The binder covers a surface of a bacterial RelE/ParE family toxin made up of a strand near the N terminus and the neighbouring helices, where acidic and hydrophobic side chains mingle. It is an 84-residue minibinder that lays its first two helices against this surface.

Target sequence: MMASNLIWEEEAIDDRADYFEWLYQQNPKAAEDADQYIEDTVDLLIENPFLGKDSEIVSGVRVLIIKGLSLNVYYQEGHGTVKVLRVLHQSRNIAKLI

Starting binder: DSEADGREIVYRLMRKFYKVKEVIKELRSSSKTPEEREDIENELQRNIYNFLVDAKIFIKIYRREPGLFSEELIEELIKAFSEE

Structure prediction before any mutation:
């Protein structure tokens, strides 16, 4: 089942910008490449909203793992819409942040 | 090279802005089926979110290190946003 719409919660937009800023201080080119990879990978959820797995934290929340960046993309799917909730480094304590 | 780094942040944001304008132009062109229009509208929405991310990146870096952005570079950004 394809989604017709992909939206980003404000917190997820902030998360994505925070990750860029953090990586940019270390390697500006790497930050640019990583953000493009995040965009491309999250866009896969349009074609396959169930690509991520059950988060096991909140009913209806799934996680798409981006191994190369050590990031977890938390999202919901419903009514043809994928809603990106958070983009968090795998070391973060998710229970405090959702 | 801090000045080159500032330029890339601003040019990245400008490219996202121009991409949004490009998709708006596509949406305004004639001869769209309802399905084609919906696809372009969804593309527009995705490009707007990507623009918003780069806007937040610029703001975050500007607040922390405003010296990365020369007056001339800021004028380029203002000019780009001021165009129709």
């Amino acid at each position: 089942m394809m989604a017709s719409n992909l939206i980003w919660e404000e917190e997820a937009i902030d998360d994505r910008a925070d990750y860029f800023e953090w990586l940019y201080q270390q390697n500006p080119k790497a930050a640019e490449d990583a953000d493009q990879y995040i965009e491309d990978t999250v866009d896969l959820l349009i074609e396959n909203p169930f690509l991520g797995k059950d988060s096991e934290i909140v009913s209806g929340v799934r996680v798409l793992i981006i191994k190369g960046l050590s990031l977890n993309v938390y999202y919901q799917e419903g009514h043809g819409t994928v809603k990106v909730l958070r983009v968090l480094h795998q070391s973060r304590n998710i229970a405090k942040l959702i | 090279d801090s000045e080159a780094d500032g330029r890339e942040i601003v040019y990245r944001l400008m490219r996202k802005f121009y991409k949004v304008k490009e998709v708006i132009k596509e949406l305004r062109s004639s001869s769209k089926t309802p399905e084609e229009r919906e696809d372009i509208e969804n593309e527009l929405q995705r490009n707007i979110y990507n623009f918003l991310v780069d806007a937040k990146i610029f703001i975050k870096i500007y607040r922390r290190e405003p010296g990365l952005f020369s007056e001339e570079l800021i004028e380029e950004l203002i000019k780009a946003f001021s165009e129709e």

All complexes here are modelled, and the binding outcomes are predicted from them rather than measured. Each mutant carries one or more swaps in the binder and is compared with the template, the best design so far.

## Mutant 1

Is Tyr49 to Asp, in helix 2, an improvement on the starting binder?

Prediction: Yes, an improvement. Tyr49 lay against target Ile7, Trp8 and Ile13. Aspartate gives up Ile7 but hydrogen-bonds to the backbone of Trp8, suggesting that a short polar group suits this strand. This mutant becomes the template.

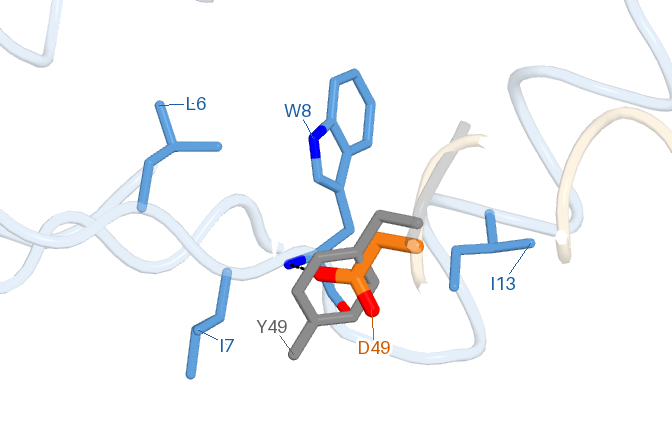
Tyr49 to Asp beside target Leu6, Ile7, Trp8 and Ile13, with the old side chain gray, the new one orange and target residues blue. Here and below, any dashes link polar atoms that lie close in one sampled model; the text goes by what most predictions agree on, which may be fewer bonds.

## Mutant 2

Would Leu52 to Glu, in helix 2, outcompete the template?

Prediction: Plausibly not; they look evenly matched. Both side chains touch target Ile13. Glutamate brings its charge near target Glu10, apparently at little cost. The template stays.

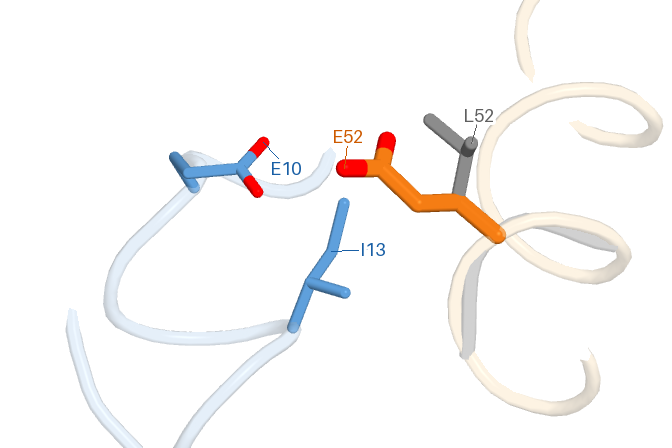
Leu52 to Glu beside target Glu10 and Ile13.

## Mutant 3

With Ile9 to Phe, Arg46 to Ile and Glu84 to Gln, is binding kept, gained or lost?

Prediction: A large loss is likely. In helix 1, Phe9 trades target Tyr24 for Phe20 and Glu32, while position 84 makes no lasting contact either way. Arg46 reached target Leu6 and Ile46, which the shorter isoleucine misses. That may be the cause, though it is not tested alone.

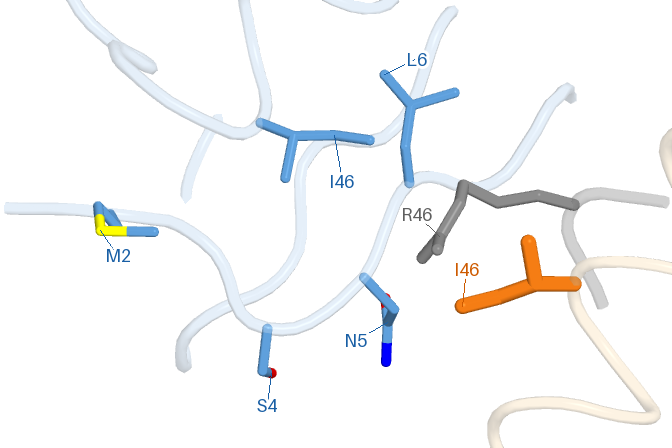
Arg46 to Ile near target Met2, Ser4, Asn5, Leu6 and Ile46.

## Mutant 4

Is binding enhanced by Asp5 to Glu, Ile9 to Thr and Ile61 to Val?

Prediction: No, it is essentially unaltered. The smaller Thr9 leaves target Tyr24, and Val61 leaves both Phe20 and Tyr24. Glu5 moves from target Pro28 to Tyr24 and hydrogen-bonds to Gln25, perhaps compensating despite nearing the like-charged Glu21. The template stays.

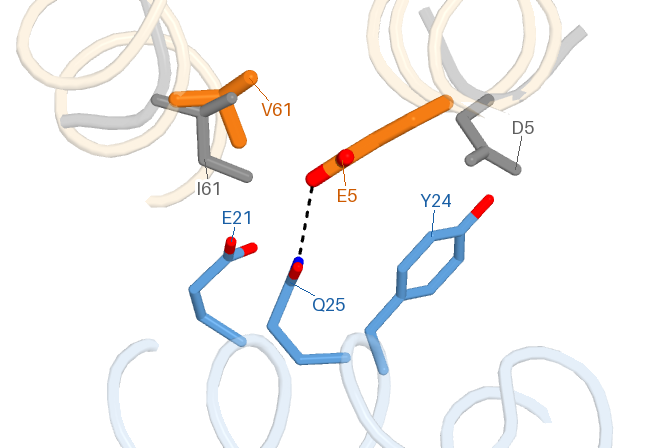
Asp5 to Glu and Ile61 to Val near target Glu21, Tyr24 and Gln25, with the old binder laid onto the new pose.

## Mutant 5

How would one anticipate Lys60 to Ile, in helix 2, to compare with the template?

Prediction: Weaker binding is anticipated. Lysine lay along target Ala17 and Glu21 and formed a salt bridge with Asp18. Isoleucine keeps only Glu21, and probably lacks the reach and polarity that this acidic patch favors.

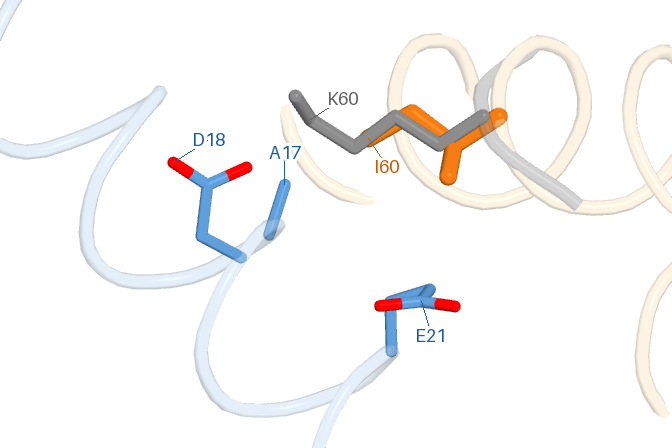
Lys60 to Ile beside target Ala17, Asp18 and Glu21.

## Mutant 6

How does Asp49 to Glu affect the bound state?

Prediction: The bound state is destabilised. Glutamate keeps the backbone hydrogen bond to target Trp8 and adds contact with Ile7. Elsewhere, binder Lys16 loses its salt bridge to target Glu39, and binder Arg46 leaves target Leu6. The extra methylene may slightly unseat the binder.

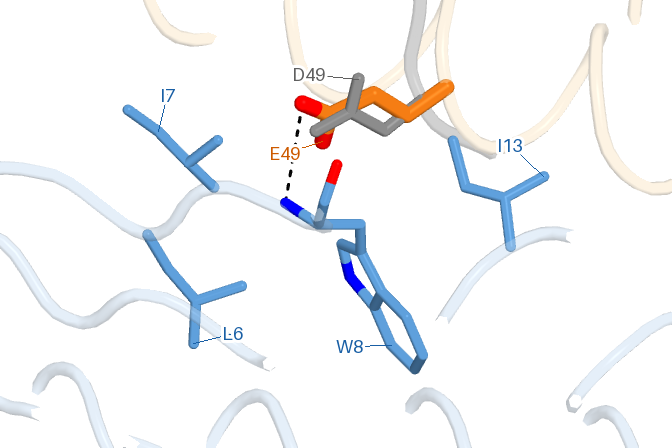
Asp49 to Glu beside target Leu6, Ile7, Trp8 and Ile13.

## Mutant 7

Do Asp49 to Trp, Lys56 to Tyr and Leu68 to Val improve on the template?

Prediction: No, a large step backward. Trp49 touches only target Ile7, forfeiting the bond to Trp8. Tyr56 replaces salt bridges to target Glu10 and Asp14 with a hydrogen bond to Asp14. Loop position 68 still meets target Tyr24, so the aromatic swaps are the likelier causes.

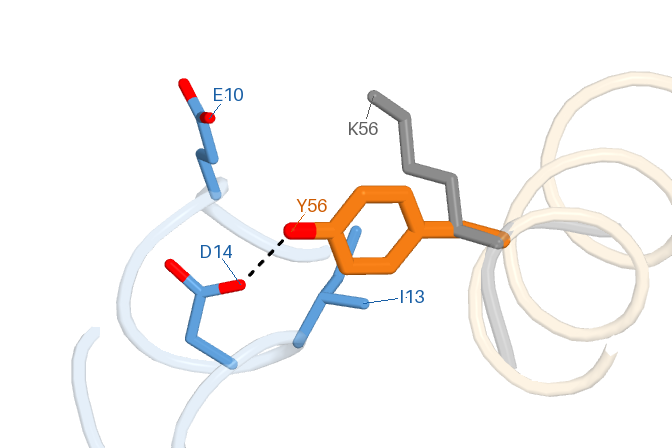
Lys56 to Tyr near target Glu10, Ile13 and Asp14, with the old binder laid onto the new pose.

## Mutant 8

Would Lys16 to Tyr, Lys56 to Leu and Ile61 to Met outcompete the template?

Prediction: No, plausibly this mutant would lose. Tyr16 escapes the like charge of target Arg16 but exchanges a salt bridge with Glu39 for a hydrogen bond. Leu56 touches target Asp14 and Ala17 without pairing any charge, and Met61 trades target Phe20 for Glu21. Removing both lysines may leave the target's acids short of partners.

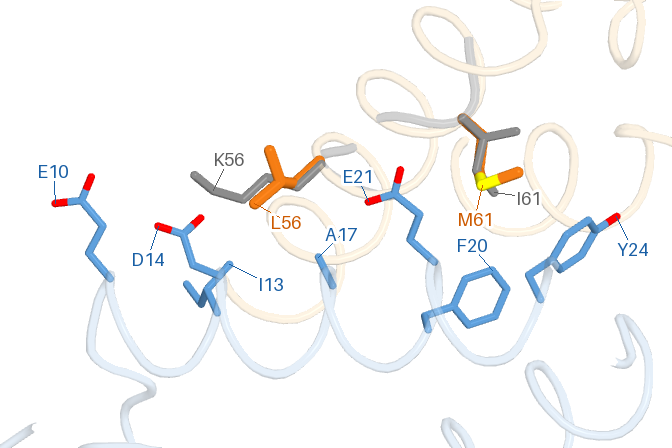
Lys56 to Leu and Ile61 to Met near target Glu10, Ile13, Asp14, Ala17, Phe20, Glu21 and Tyr24.

## Mutant 9

Do Lys56 to His, Lys60 to Tyr and Ile61 to Phe keep, gain or lose binding?

Prediction: They are likely to keep it. The lysines' salt bridges disappear, but His56 hydrogen-bonds to target Glu21 and Tyr60 to Gln25, while Phe61 spreads over target Glu21, Tyr24 and Gln25. These contacts may stand in for the lost charges. The template stays.

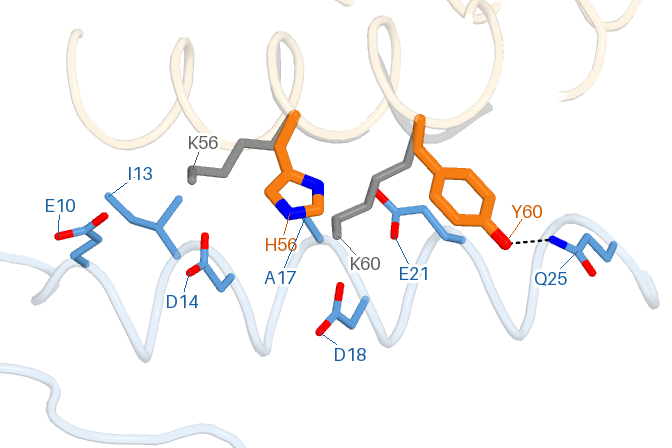
Lys56 to His and Lys60 to Tyr near target Glu10, Ile13, Asp14, Ala17, Asp18, Glu21 and Gln25.

## Mutant 10

Is binding enhanced by Arg64 to Ala, late in helix 2?

Prediction: No, it is essentially unaltered. Alanine only grazes target Glu21, with which arginine formed a salt bridge. That pairing seems to contribute little, and the template stays.

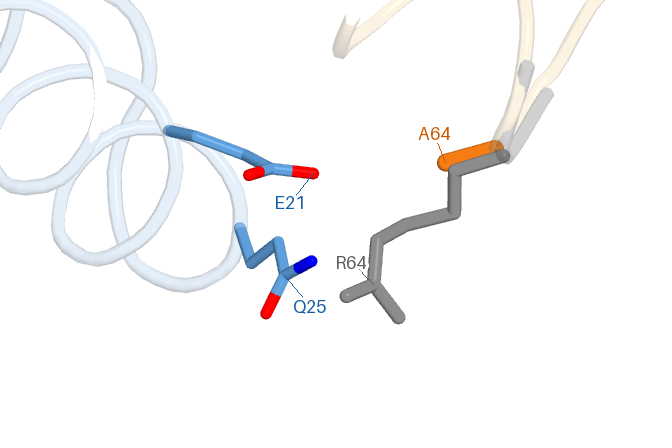
Arg64 to Ala beside target Glu21 and Gln25.

## Mutant 11

What would one anticipate from Ile9 to Leu, Arg12 to Leu and Val53 to Tyr?

Prediction: Much weaker binding is anticipated. In the template, Ile9 meets target Tyr24, Arg12 pairs with target Glu32 and Asp35, and Val53 rests on target Ile13 and Arg16. The mutant has no reliable modelled placement, so new contacts cannot explain the result.

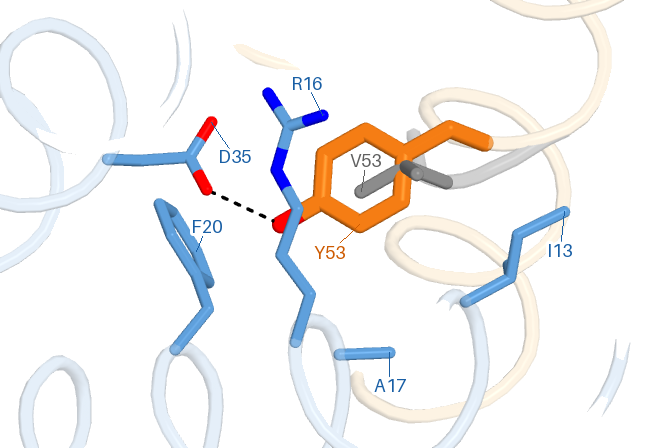
Val53 to Tyr near target Ile13, Arg16, Ala17, Phe20 and Asp35.

## Mutant 12

How does Arg64 to Ile affect the bound state?

Prediction: Its stability is about the same. Isoleucine drops the salt bridge to target Glu21 and leans on Gln25. Like alanine, it suggests a tolerant position. The template stays.

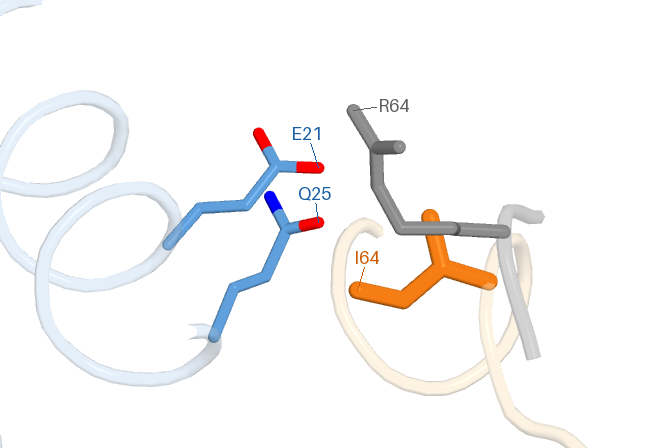
Arg64 to Ile beside target Glu21 and Gln25.

## Mutant 13

Do Gln45 to Ser, Val53 to Thr and Ile57 to Tyr, all in helix 2, improve on the template?

Prediction: No, a large step backward. Ser45 loses target Ile7, and Thr53 trades target Arg16 for Trp8. Tyr57 leaves target Phe20 and reaches across Ile13, Arg16 and Ala17 to hydrogen-bond with Asp35. The whole binder shifts, possibly to accommodate the ring, though no swap is isolated.

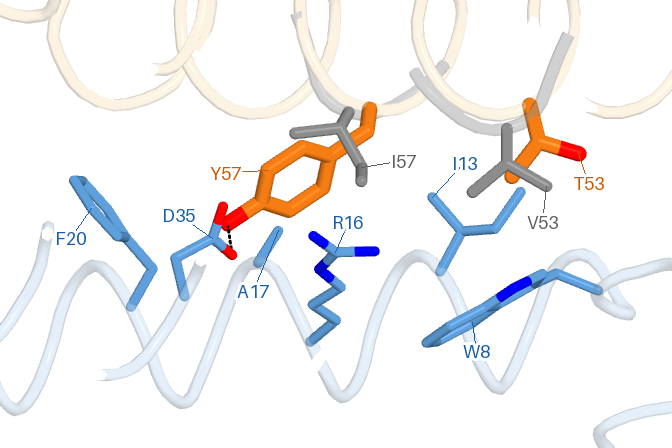
Ile57 to Tyr and Val53 to Thr near target Trp8, Ile13, Arg16, Ala17, Phe20 and Asp35, with the old binder laid onto the new pose.

## Mutant 14

Would Glu8 to Asp, in helix 1, outcompete the template?

Prediction: Plausibly not; they look evenly matched. Aspartate stops resting on target Glu32 and hydrogen-bonds to Tyr24, but remains near Glu32's like charge. The changes may balance out, and the template stays.

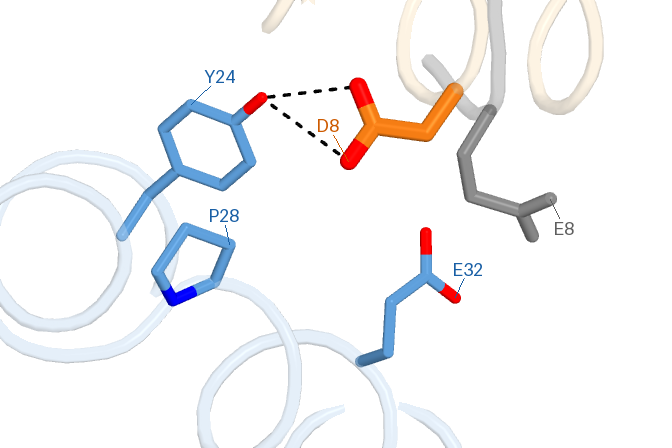
Glu8 to Asp near target Tyr24, Pro28 and Glu32.

## Mutant 15

Does Val53 to Tyr alone keep, gain or lose binding?

Prediction: It is likely to lose binding. Tyrosine leaves target Ile13, extends over Arg16 and Ala17, and hydrogen-bonds to Asp35. Meanwhile, binder Asp49 loses its bond to target Trp8. The ring is probably too bulky for valine's place, so one new bond comes at the expense of another.

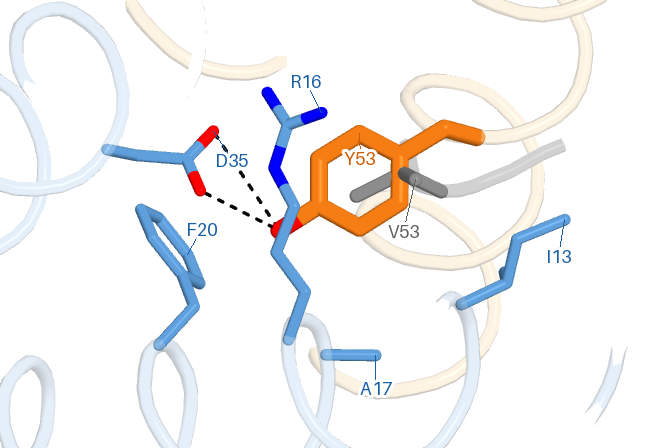
Val53 to Tyr near target Ile13, Arg16, Ala17, Phe20 and Asp35.

## Mutant 16

Is binding enhanced by Ile9 to Phe, Leu52 to Glu and Ile57 to Ala?

Prediction: Yes, enhanced. Phe9 keeps target Tyr24 and adds the Phe20 ring and a backbone hydrogen bond with Glu32. Ala57 preserves isoleucine's contacts with target Ala17 and Phe20, and Glu52 still touches target Ile13.

Glu52 alone made little difference, and Phe9 also appeared in the poorly faring mutant 3. Alanine may make room for the ring around target Phe20, but neither is tested alone. This mutant becomes the template.

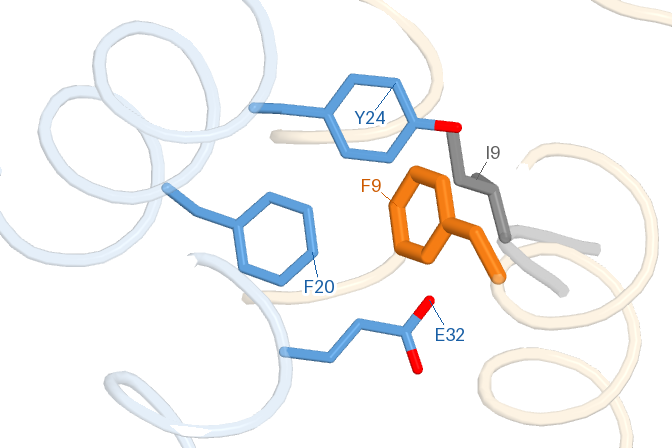
Ile9 to Phe beside target Phe20, Tyr24 and Glu32.

## Mutant 17

What would one anticipate from Asp1 to Ser, Arg12 to Phe and Glu65 to Leu?

Prediction: Much weaker binding is anticipated, and the model finds no trustworthy placement. Loop residues Asp1 and Glu65 had no lasting target contacts, whereas Arg12 lay on target Glu32 and paired with Asp35. As in mutant 11, losing this arginine is a plausible cause.

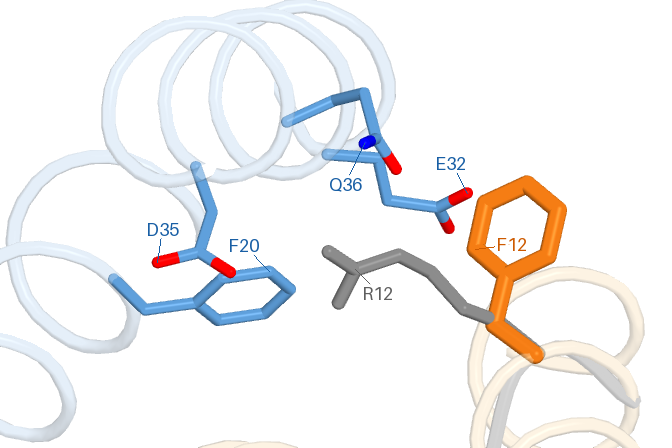
Arg12 to Phe near target Phe20, Glu32, Asp35 and Gln36, with the mutant laid onto the earlier design's pose.

## What the target wants

The best design is mutant 16, carrying Ile9 to Phe, Tyr49 to Asp, Leu52 to Glu and Ile57 to Ala. It is predicted to bind far better than the starting binder, with a confidently modelled interface.

Final binder: DSEADGREFVYRLMRKFYKVKEVIKELRSSSKTPEEREDIENELQRNIDNFEVDAKAFIKIYRREPGLFSEELIEELIKAFSEE

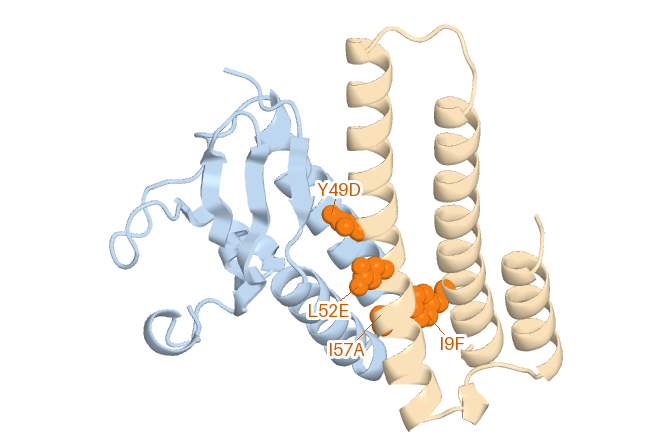
The final complex, with the target pale blue, the binder pale orange and side chains that differ from the start as orange spheres.

The predictions favor a compact middle in helix 2: Asp49 bonded to the target's Trp8 backbone, Val53 against target Ile13 and Arg16, and Ala57 over target Ala17 and Phe20. Alongside Ala57, they favor Phe9 against target Phe20 and Tyr24.

Around this core, they favor long, positive side chains: Arg12 facing target Asp35, Lys56 facing Glu10 and Asp14, and Lys60 facing Asp18, although polar rings can replace the lysines in one combination. Arg46 appears worth keeping against target Leu6 and Ile46. Evidence for both arginines comes only from combined swaps.

Binder positions 8, 52 and 64 tolerate the changes tried. The predictions discourage longer side chains at 49, tyrosine at 53 and possibly 57, and purely hydrophobic replacements for the basic residues at 12, 56 and 60.